# Editing an antibody Fv against a bacterial PTS EIIA type-4 domain-containing protein

The target is the PTS EIIA type-4 domain-containing protein from Bacteria: MTGIVICHKSLAFDLIETASTILGHKEDLHGFSNEKITTEEAVTQIKSLIKTIGDPENVVFMVDLQGGNCWTIAKILTRSHSGYFVLSGVNLPMIFSFLTKKNQLSALDLIHTIEKDAHRGILLEP

The starting design is an antibody Fv, VH and then VL: VH: DVKLVESGGGLVKLGGSLKLSCAASGFTFSKYAMSWVRQTPEKRLELVATINKNGKALYHPDTMKGRFTISRDNAKNTLYLQMSSLKSEDTALYYCARFSIPLGFSIDYWGQGTTLTVSS VL: DVVMTQTPLSLPVSLGDPASISCRSSQSALYSGNIYLLHWYLQKPGQSPKLLIYKASDRFSGVPDKFSGSGSGTDFTLKISRVEAEDQGVYFCSQSYLDKSTFGGGTKLEIK

Every structure here is a computer model, and every binding outcome is a prediction scored from such models, not a measurement. Residues are numbered sequentially along each chain.

## VL G33A

The replacement is G33A in CDR1 of VL. It ranks lower than the starting design, which stays the current lead.

In the lead, VL Gly33 pairs with the target's Glu35, backbone to backbone. With alanine there, the model no longer places this residue reliably, so we can't say what it touches. Glycine has no side chain, and a likely reason is that even one added methyl group takes up room this close contact can't spare.

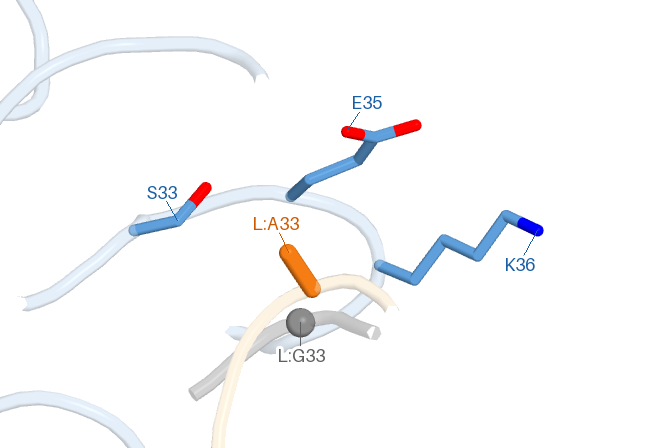
In this close-up, VL G33A is shown with the old side chain in gray, the new one in orange and target residues Ser33, Glu35 and Lys36 in blue. Only one of the repeated predictions is pictured each time, with dashes for its possible hydrogen bonds; the text follows the consensus of the predictions, so the two can differ.

## VH N52Q / VL G33T

Two replacements come together: N52Q in CDR2 of VH, and G33T at the VL glycine we have just met. The pair ranks far lower, and the current lead is unchanged.

Before the edits, the side chain of VH Asn52 hydrogen-bonds to the backbone of the target's Lys51 and rests against Gly54, while VL Gly33 makes its backbone pairing with Glu35. Afterwards neither residue has a dependable placement. Glutamine keeps asparagine's amide but is longer, and threonine is bulkier than glycine, so size may count against both. The round can't divide the blame between them.

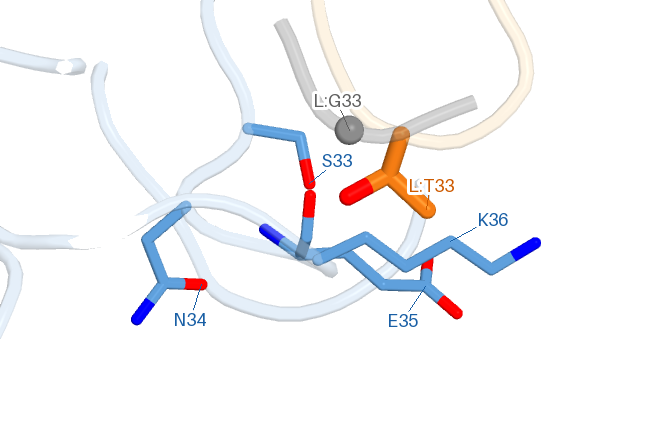
VL G33T, laid onto the earlier design's pose, is shown with target residues Ser33, Asn34, Glu35 and Lys36.

## VL S32Y

Next door in VL CDR1, serine becomes tyrosine: S32Y. Predicted binding is far weaker, and the lead stays as it was.

VL Ser32 does several jobs in the lead. It packs against the target's Phe32, its side chain hydrogen-bonds to the backbone of Ser33, and its own backbone hydrogen-bonds to Gln45. The model can't settle on where the tyrosine goes. Tyrosine is much larger than serine, and the likeliest explanation is that it doesn't fit where a small side chain sits so closely against the target.

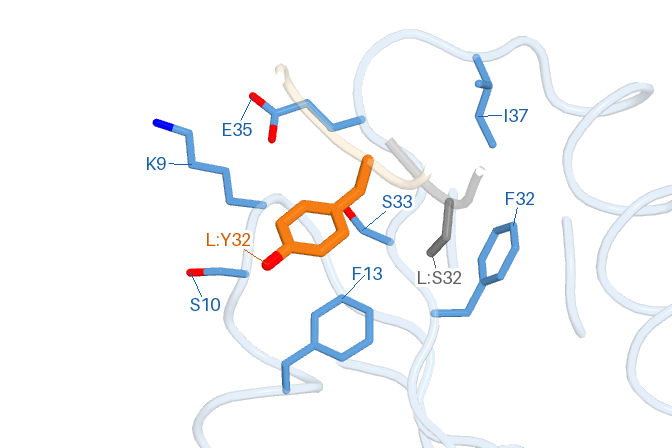
VL S32Y is shown with target residues Lys9, Ser10, Phe13, Phe32, Ser33, Glu35 and Ile37.

## VH K53R

Now to CDR2 of VH, and K53R, one positively charged side chain for another. This one ranks higher, and it becomes the current lead.

VH Lys53 has only a marginal contact with the target's Ile53. Arginine in its place packs against Ile53 and hydrogen-bonds to that residue's backbone. The charge is the same before and after, so the gain probably comes from arginine's larger side chain, with more groups able to hydrogen-bond.

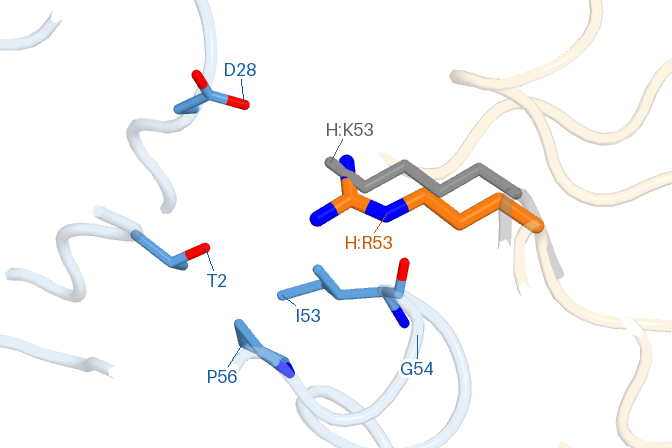
VH K53R is shown with target residues Thr2, Asp28, Ile53, Gly54 and Pro56.

## VH F99D

In CDR3 of VH, phenylalanine gives way to aspartate: F99D. The variant ranks far lower, so the lead with VH Arg53 is kept.

VH Phe99 packs against the target's Thr52. The aspartate has no trustworthy position in the model. A large hydrophobic ring has been exchanged for a small charged group, which can't offer the same packing; that is a reasonable inference, though the new contacts remain unknown.

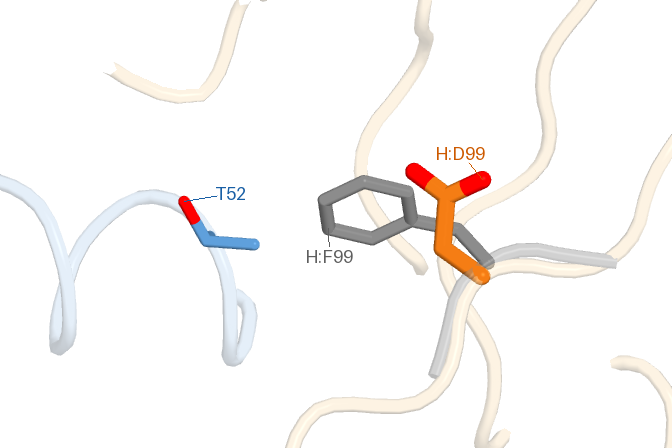
VH F99D, laid onto the earlier design's pose, is shown with target residue Thr52.

## VL S32D

Back to VL position 32, this time with a side chain much closer to serine in size: S32D. Predicted binding is again far weaker, and the current lead holds.

Here VL Ser32 packs on the target's Phe32 and hydrogen-bonds through its side chain to the backbone of Ser33. Once aspartate replaces it, the model gives no firm placement. Tyrosine failed here in the predictions while being neutral but big; aspartate is modest in size but charged. Taken together, the two rounds suggest a site that suits a side chain both small and uncharged.

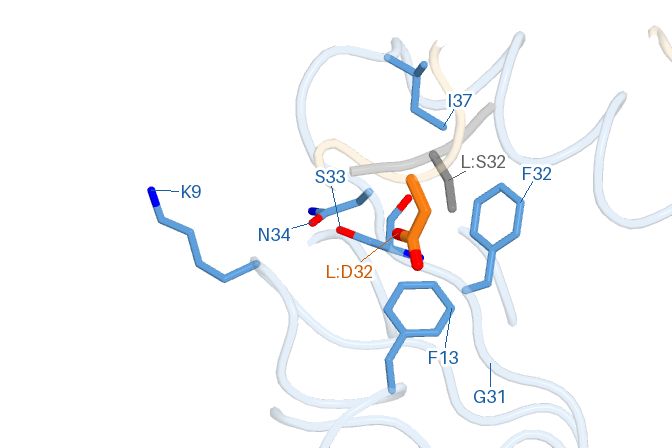
VL S32D, laid onto the earlier design's pose, is shown with target residues Lys9, Phe13, Gly31, Phe32, Ser33, Asn34 and Ile37.

## VH K31I / VL G33D

Two replacements again: K31I in CDR1 of VH, and G33D in CDR1 of VL. Together they rank far lower, and the lead does not change.

VH Lys31 forms a salt bridge with the target's Glu27. Isoleucine carries no charge, so it can't make that bridge. VL Gly33 now has only light contact with Ser33, Glu35 and Lys36, and aspartate brings both bulk and a negative charge close to Glu35. Either change could plausibly hurt, and neither new residue is placed with confidence. Since they were tried only as a pair, the share of each is unknown.

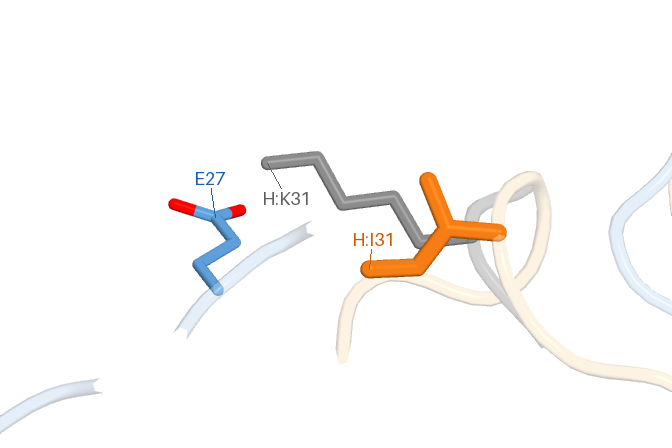
VH K31I, laid onto the earlier design's pose, is shown with target residue Glu27.

## VH K56A

Another lysine is cut back, this one in VH CDR2: K56A. The ranking is about level with the current lead, which stays in place.

VH Lys56 makes a salt bridge with the target's Asp55, and alanine makes no lasting contact at all. VL Leu30 also loses its packing on Lys36. Two contacts vanish and the prediction hardly moves. Perhaps this salt bridge, unlike its drawing on paper, adds little; charged groups pay a price for giving up water, which can cancel much of what they gain.

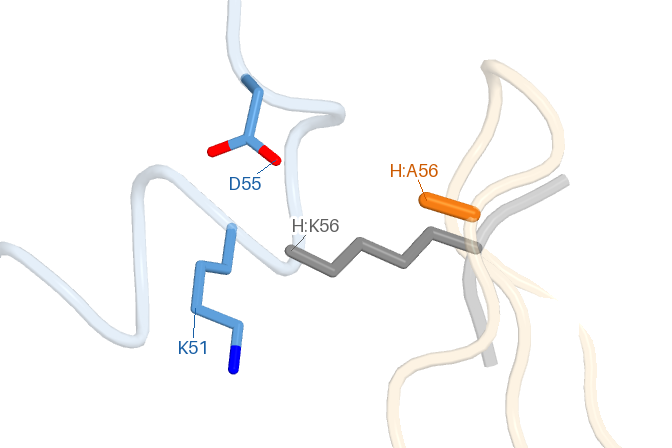
VH K56A is shown with target residues Lys51 and Asp55.

## VL N34E

In VL CDR1, asparagine becomes glutamate: N34E. It ranks lower, and the lead is retained.

VL Asn34 hydrogen-bonds to the target's Lys36. On charge alone, glutamate facing a lysine might look attractive, yet the model finds no reliable pose for it. The contacts don't explain this result. What they do show is that an opposite charge nearby is no guarantee of a better prediction.

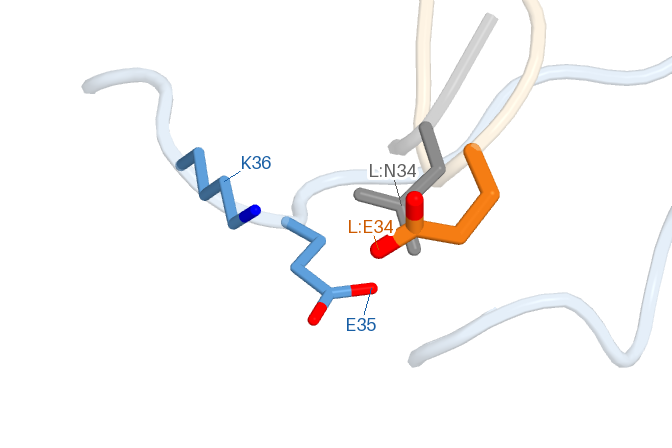
VL N34E is shown with target residues Glu35 and Lys36.

## VH P102Y

In VH CDR3, proline is replaced by tyrosine: P102Y. Predicted binding is stronger, and this design, which also carries VH Arg53, is the new current lead.

VH Pro102 has no steady contact with the target. Tyr102 packs on Lys26 and His30, and its side chain hydrogen-bonds to the backbone of Asp28. A likely reading is that tyrosine helps by bringing both an aromatic surface and a polar hydroxyl to a place where the binder had been idle.

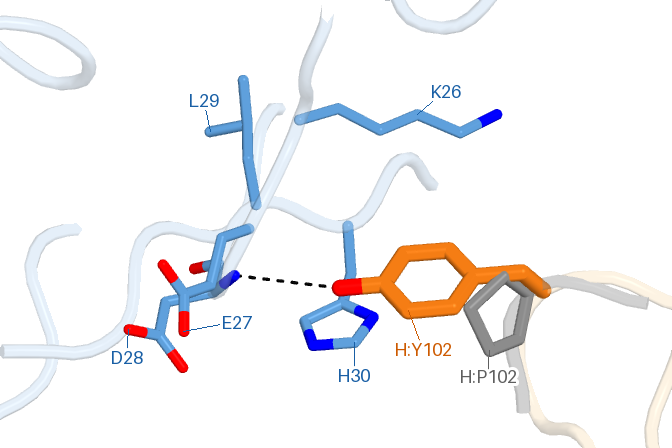
VH P102Y is shown with target residues Lys26, Glu27, Asp28, Leu29 and His30.

## VH N54L

The next replacement is N54L in VH CDR2. It ranks far lower, and the lead stays put.

VH Asn54 packs on the target's Gly54 and hydrogen-bonds to its backbone through the side chain. Leucine keeps the packing but loses the hydrogen bond, as a purely hydrocarbon side chain must. Elsewhere, VH Tyr102 picks up a hydrogen bond to the backbone of Leu29, but that doesn't rescue the ranking. The polar group at position 54 seems to be what matters.

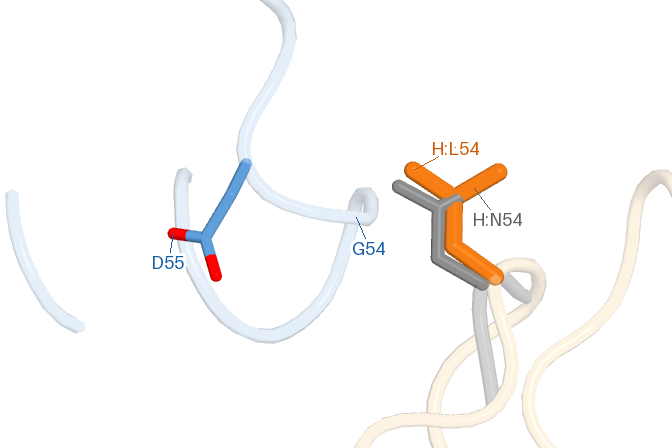
VH N54L is shown with target residues Gly54 and Asp55.

## VH Y102F

We return to the new tyrosine and remove only its hydroxyl: Y102F. Predicted binding is far weaker, and the tyrosine stays in the current lead.

This is a very clean comparison. Phenylalanine still packs on the target's Lys26 and His30, just as tyrosine does, but the hydrogen bond to the backbone of Asp28 is gone. The inference is that the ring alone is not enough here, and that the hydroxyl carries much of the predicted benefit.

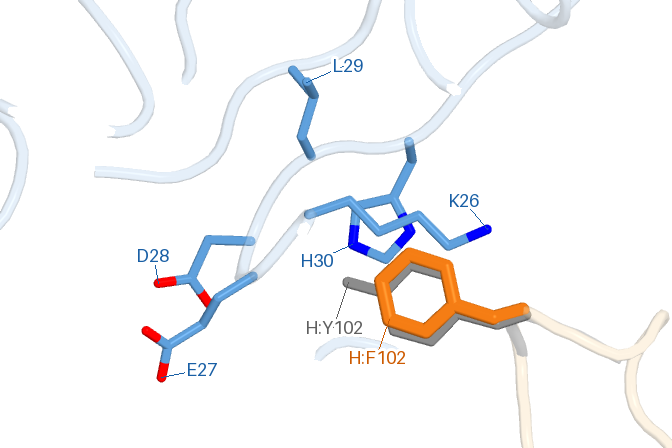
VH Y102F is shown with target residues Lys26, Glu27, Asp28, Leu29 and His30.

## VH I101W

One position earlier in VH CDR3, isoleucine becomes tryptophan: I101W. It ranks far lower, and the lead is unchanged.

VH Ile101 packs on the target's His30, Thr52 and Ile53. Tryptophan is hydrophobic too, but considerably larger, and the model can't place it dependably. Most likely the space that holds isoleucine is too tight for the bigger ring system.

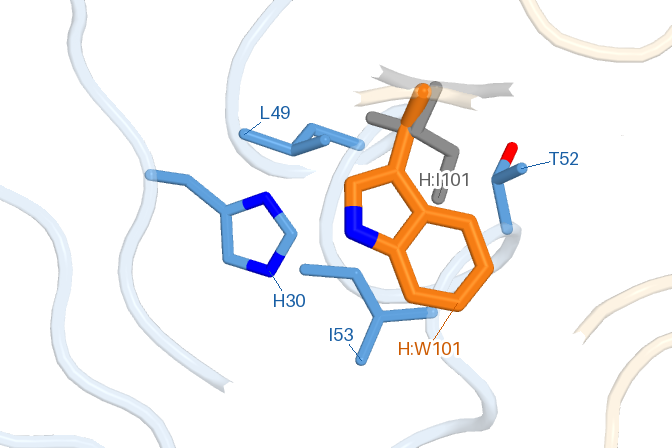
VH I101W is shown with target residues His30, Leu49, Thr52 and Ile53.

## VL L98Q / VL D99A

Two neighbors in VL CDR3 change together: L98Q and D99A. The pair ranks higher and becomes the current lead.

The direct contacts don't account for it. VL Leu98 packs on the target's Ser48, whereas Gln98 only grazes Thr44 and Ser48. Position 99 has slight contact with Thr52 both before and after. The gains lie elsewhere: VH Tyr102 adds a hydrogen bond to the backbone of Leu29, and VL Ser32 now packs on Ser33. Which replacement helps, or whether both do, is left open.

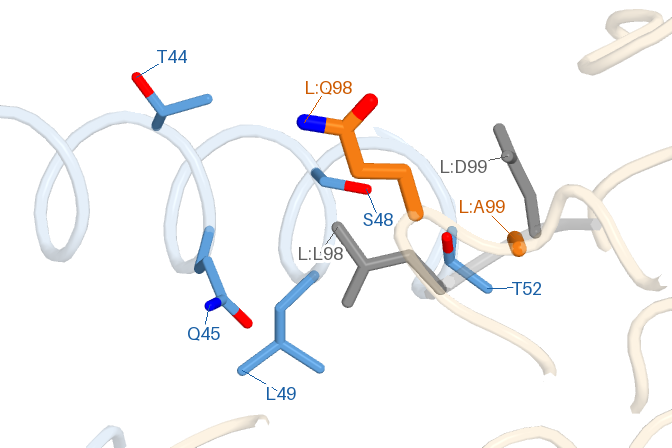
VL L98Q and VL D99A are shown with target residues Thr44, Gln45, Ser48, Leu49 and Thr52.

## VH L58P

In VH CDR2, leucine becomes proline: L58P. Predicted binding is far weaker, and the lead remains.

VH Leu58 packs on the target's Lys51 and Thr52; proline makes no stable contact. The salt bridge from VH Lys56 to Asp55 disappears as well. VH Asn52 gains packing on Thr52, and VH Ala57 on Lys51, without making up the difference. Proline is smaller and more rigid than leucine, so lost hydrophobic reach is a fair guess at the cause.

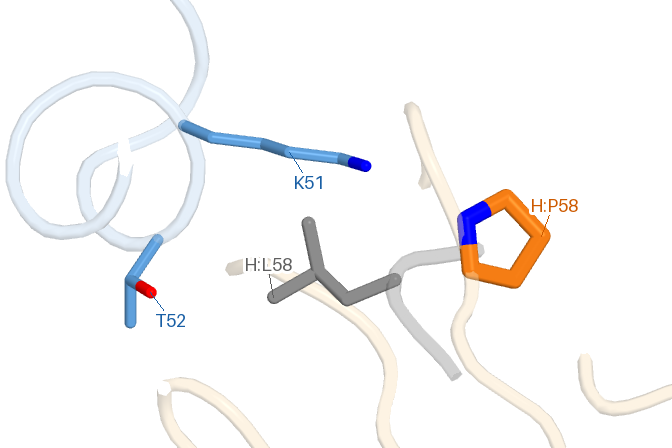
VH L58P is shown with target residues Lys51 and Thr52.

## VH F99M / VL Y97H

Two CDR3 replacements arrive together, one in each chain: F99M in VH and Y97H in VL. The pair ranks higher and takes over as the current lead.

VH Phe99 has no steady contact in the previous lead, and Met99 has only a faint one with the target's Thr52. VL Tyr97 packs on Gln45, while His97 merely brushes it. The one clear gain is VH Asn52 packing on Thr52. These contacts don't explain the improvement well, and the credit can't be split.

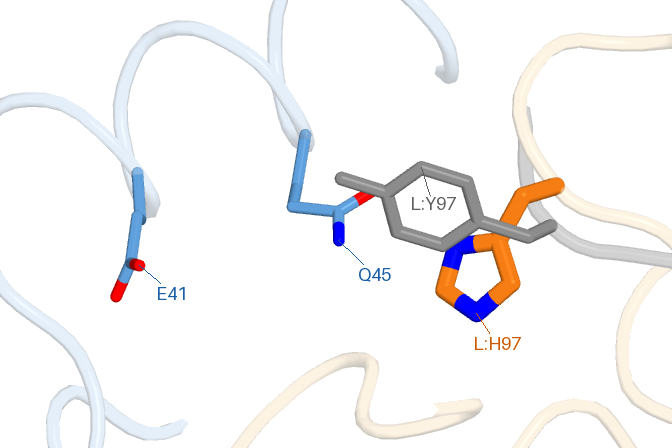
VL Y97H is shown with target residues Glu41 and Gln45.

## The final design

The current lead is now the best design overall, and it ranks far higher than the starting one. It carries K53R, F99M and P102Y in VH, and Y97H, L98Q and D99A in VL: VH: DVKLVESGGGLVKLGGSLKLSCAASGFTFSKYAMSWVRQTPEKRLELVATINRNGKALYHPDTMKGRFTISRDNAKNTLYLQMSSLKSEDTALYYCARMSIYLGFSIDYWGQGTTLTVSS VL: DVVMTQTPLSLPVSLGDPASISCRSSQSALYSGNIYLLHWYLQKPGQSPKLLIYKASDRFSGVPDKFSGSGSGTDFTLKISRVEAEDQGVYFCSQSHQAKSTFGGGTKLEIK

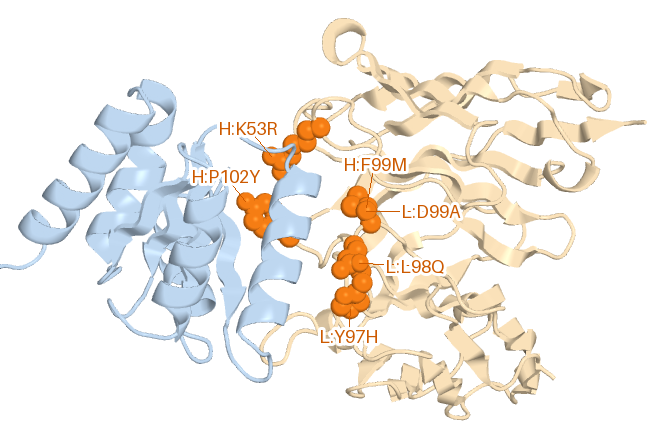
The whole final complex is shown with the target in pale blue, the binder in pale orange and the side chains that differ from the start as orange spheres.

## What this target wants from a binder

The predictions favor a VH that reads the target's backbone with polar side chains. Asn54 hydrogen-bonds to the backbone of Gly54, and leucine is a poor substitute. Asn52 does the same at Lys51, though its replacement was tried only alongside another. Tyr102 should keep both ring and hydroxyl, since proline and phenylalanine both rank lower. At position 53, arginine is preferred to lysine.

Between these polar contacts, the predictions favor hydrophobic side chains of the right size: Leu58 rather than proline, over Lys51 and Thr52, and Ile101 rather than tryptophan, against a patch that includes Thr52 and Ile53. At VH position 99 aspartate is best avoided; methionine does well, but only as part of a pair.

In VL CDR1 the advice is to stay small. Position 33 favors glycine, with alanine alone already costing something. Position 32 favors serine over large or charged side chains, and position 34 favors asparagine over glutamate.

Charge deserves care. VH Lys31 faces Glu27 and is sensibly kept, though its loss was never tested alone. VH Lys56 appears dispensable despite its salt bridge with Asp55. The VL CDR3 changes at 97, 98 and 99 belong to favorable pairs, so they are best treated as combinations, not as separate rules.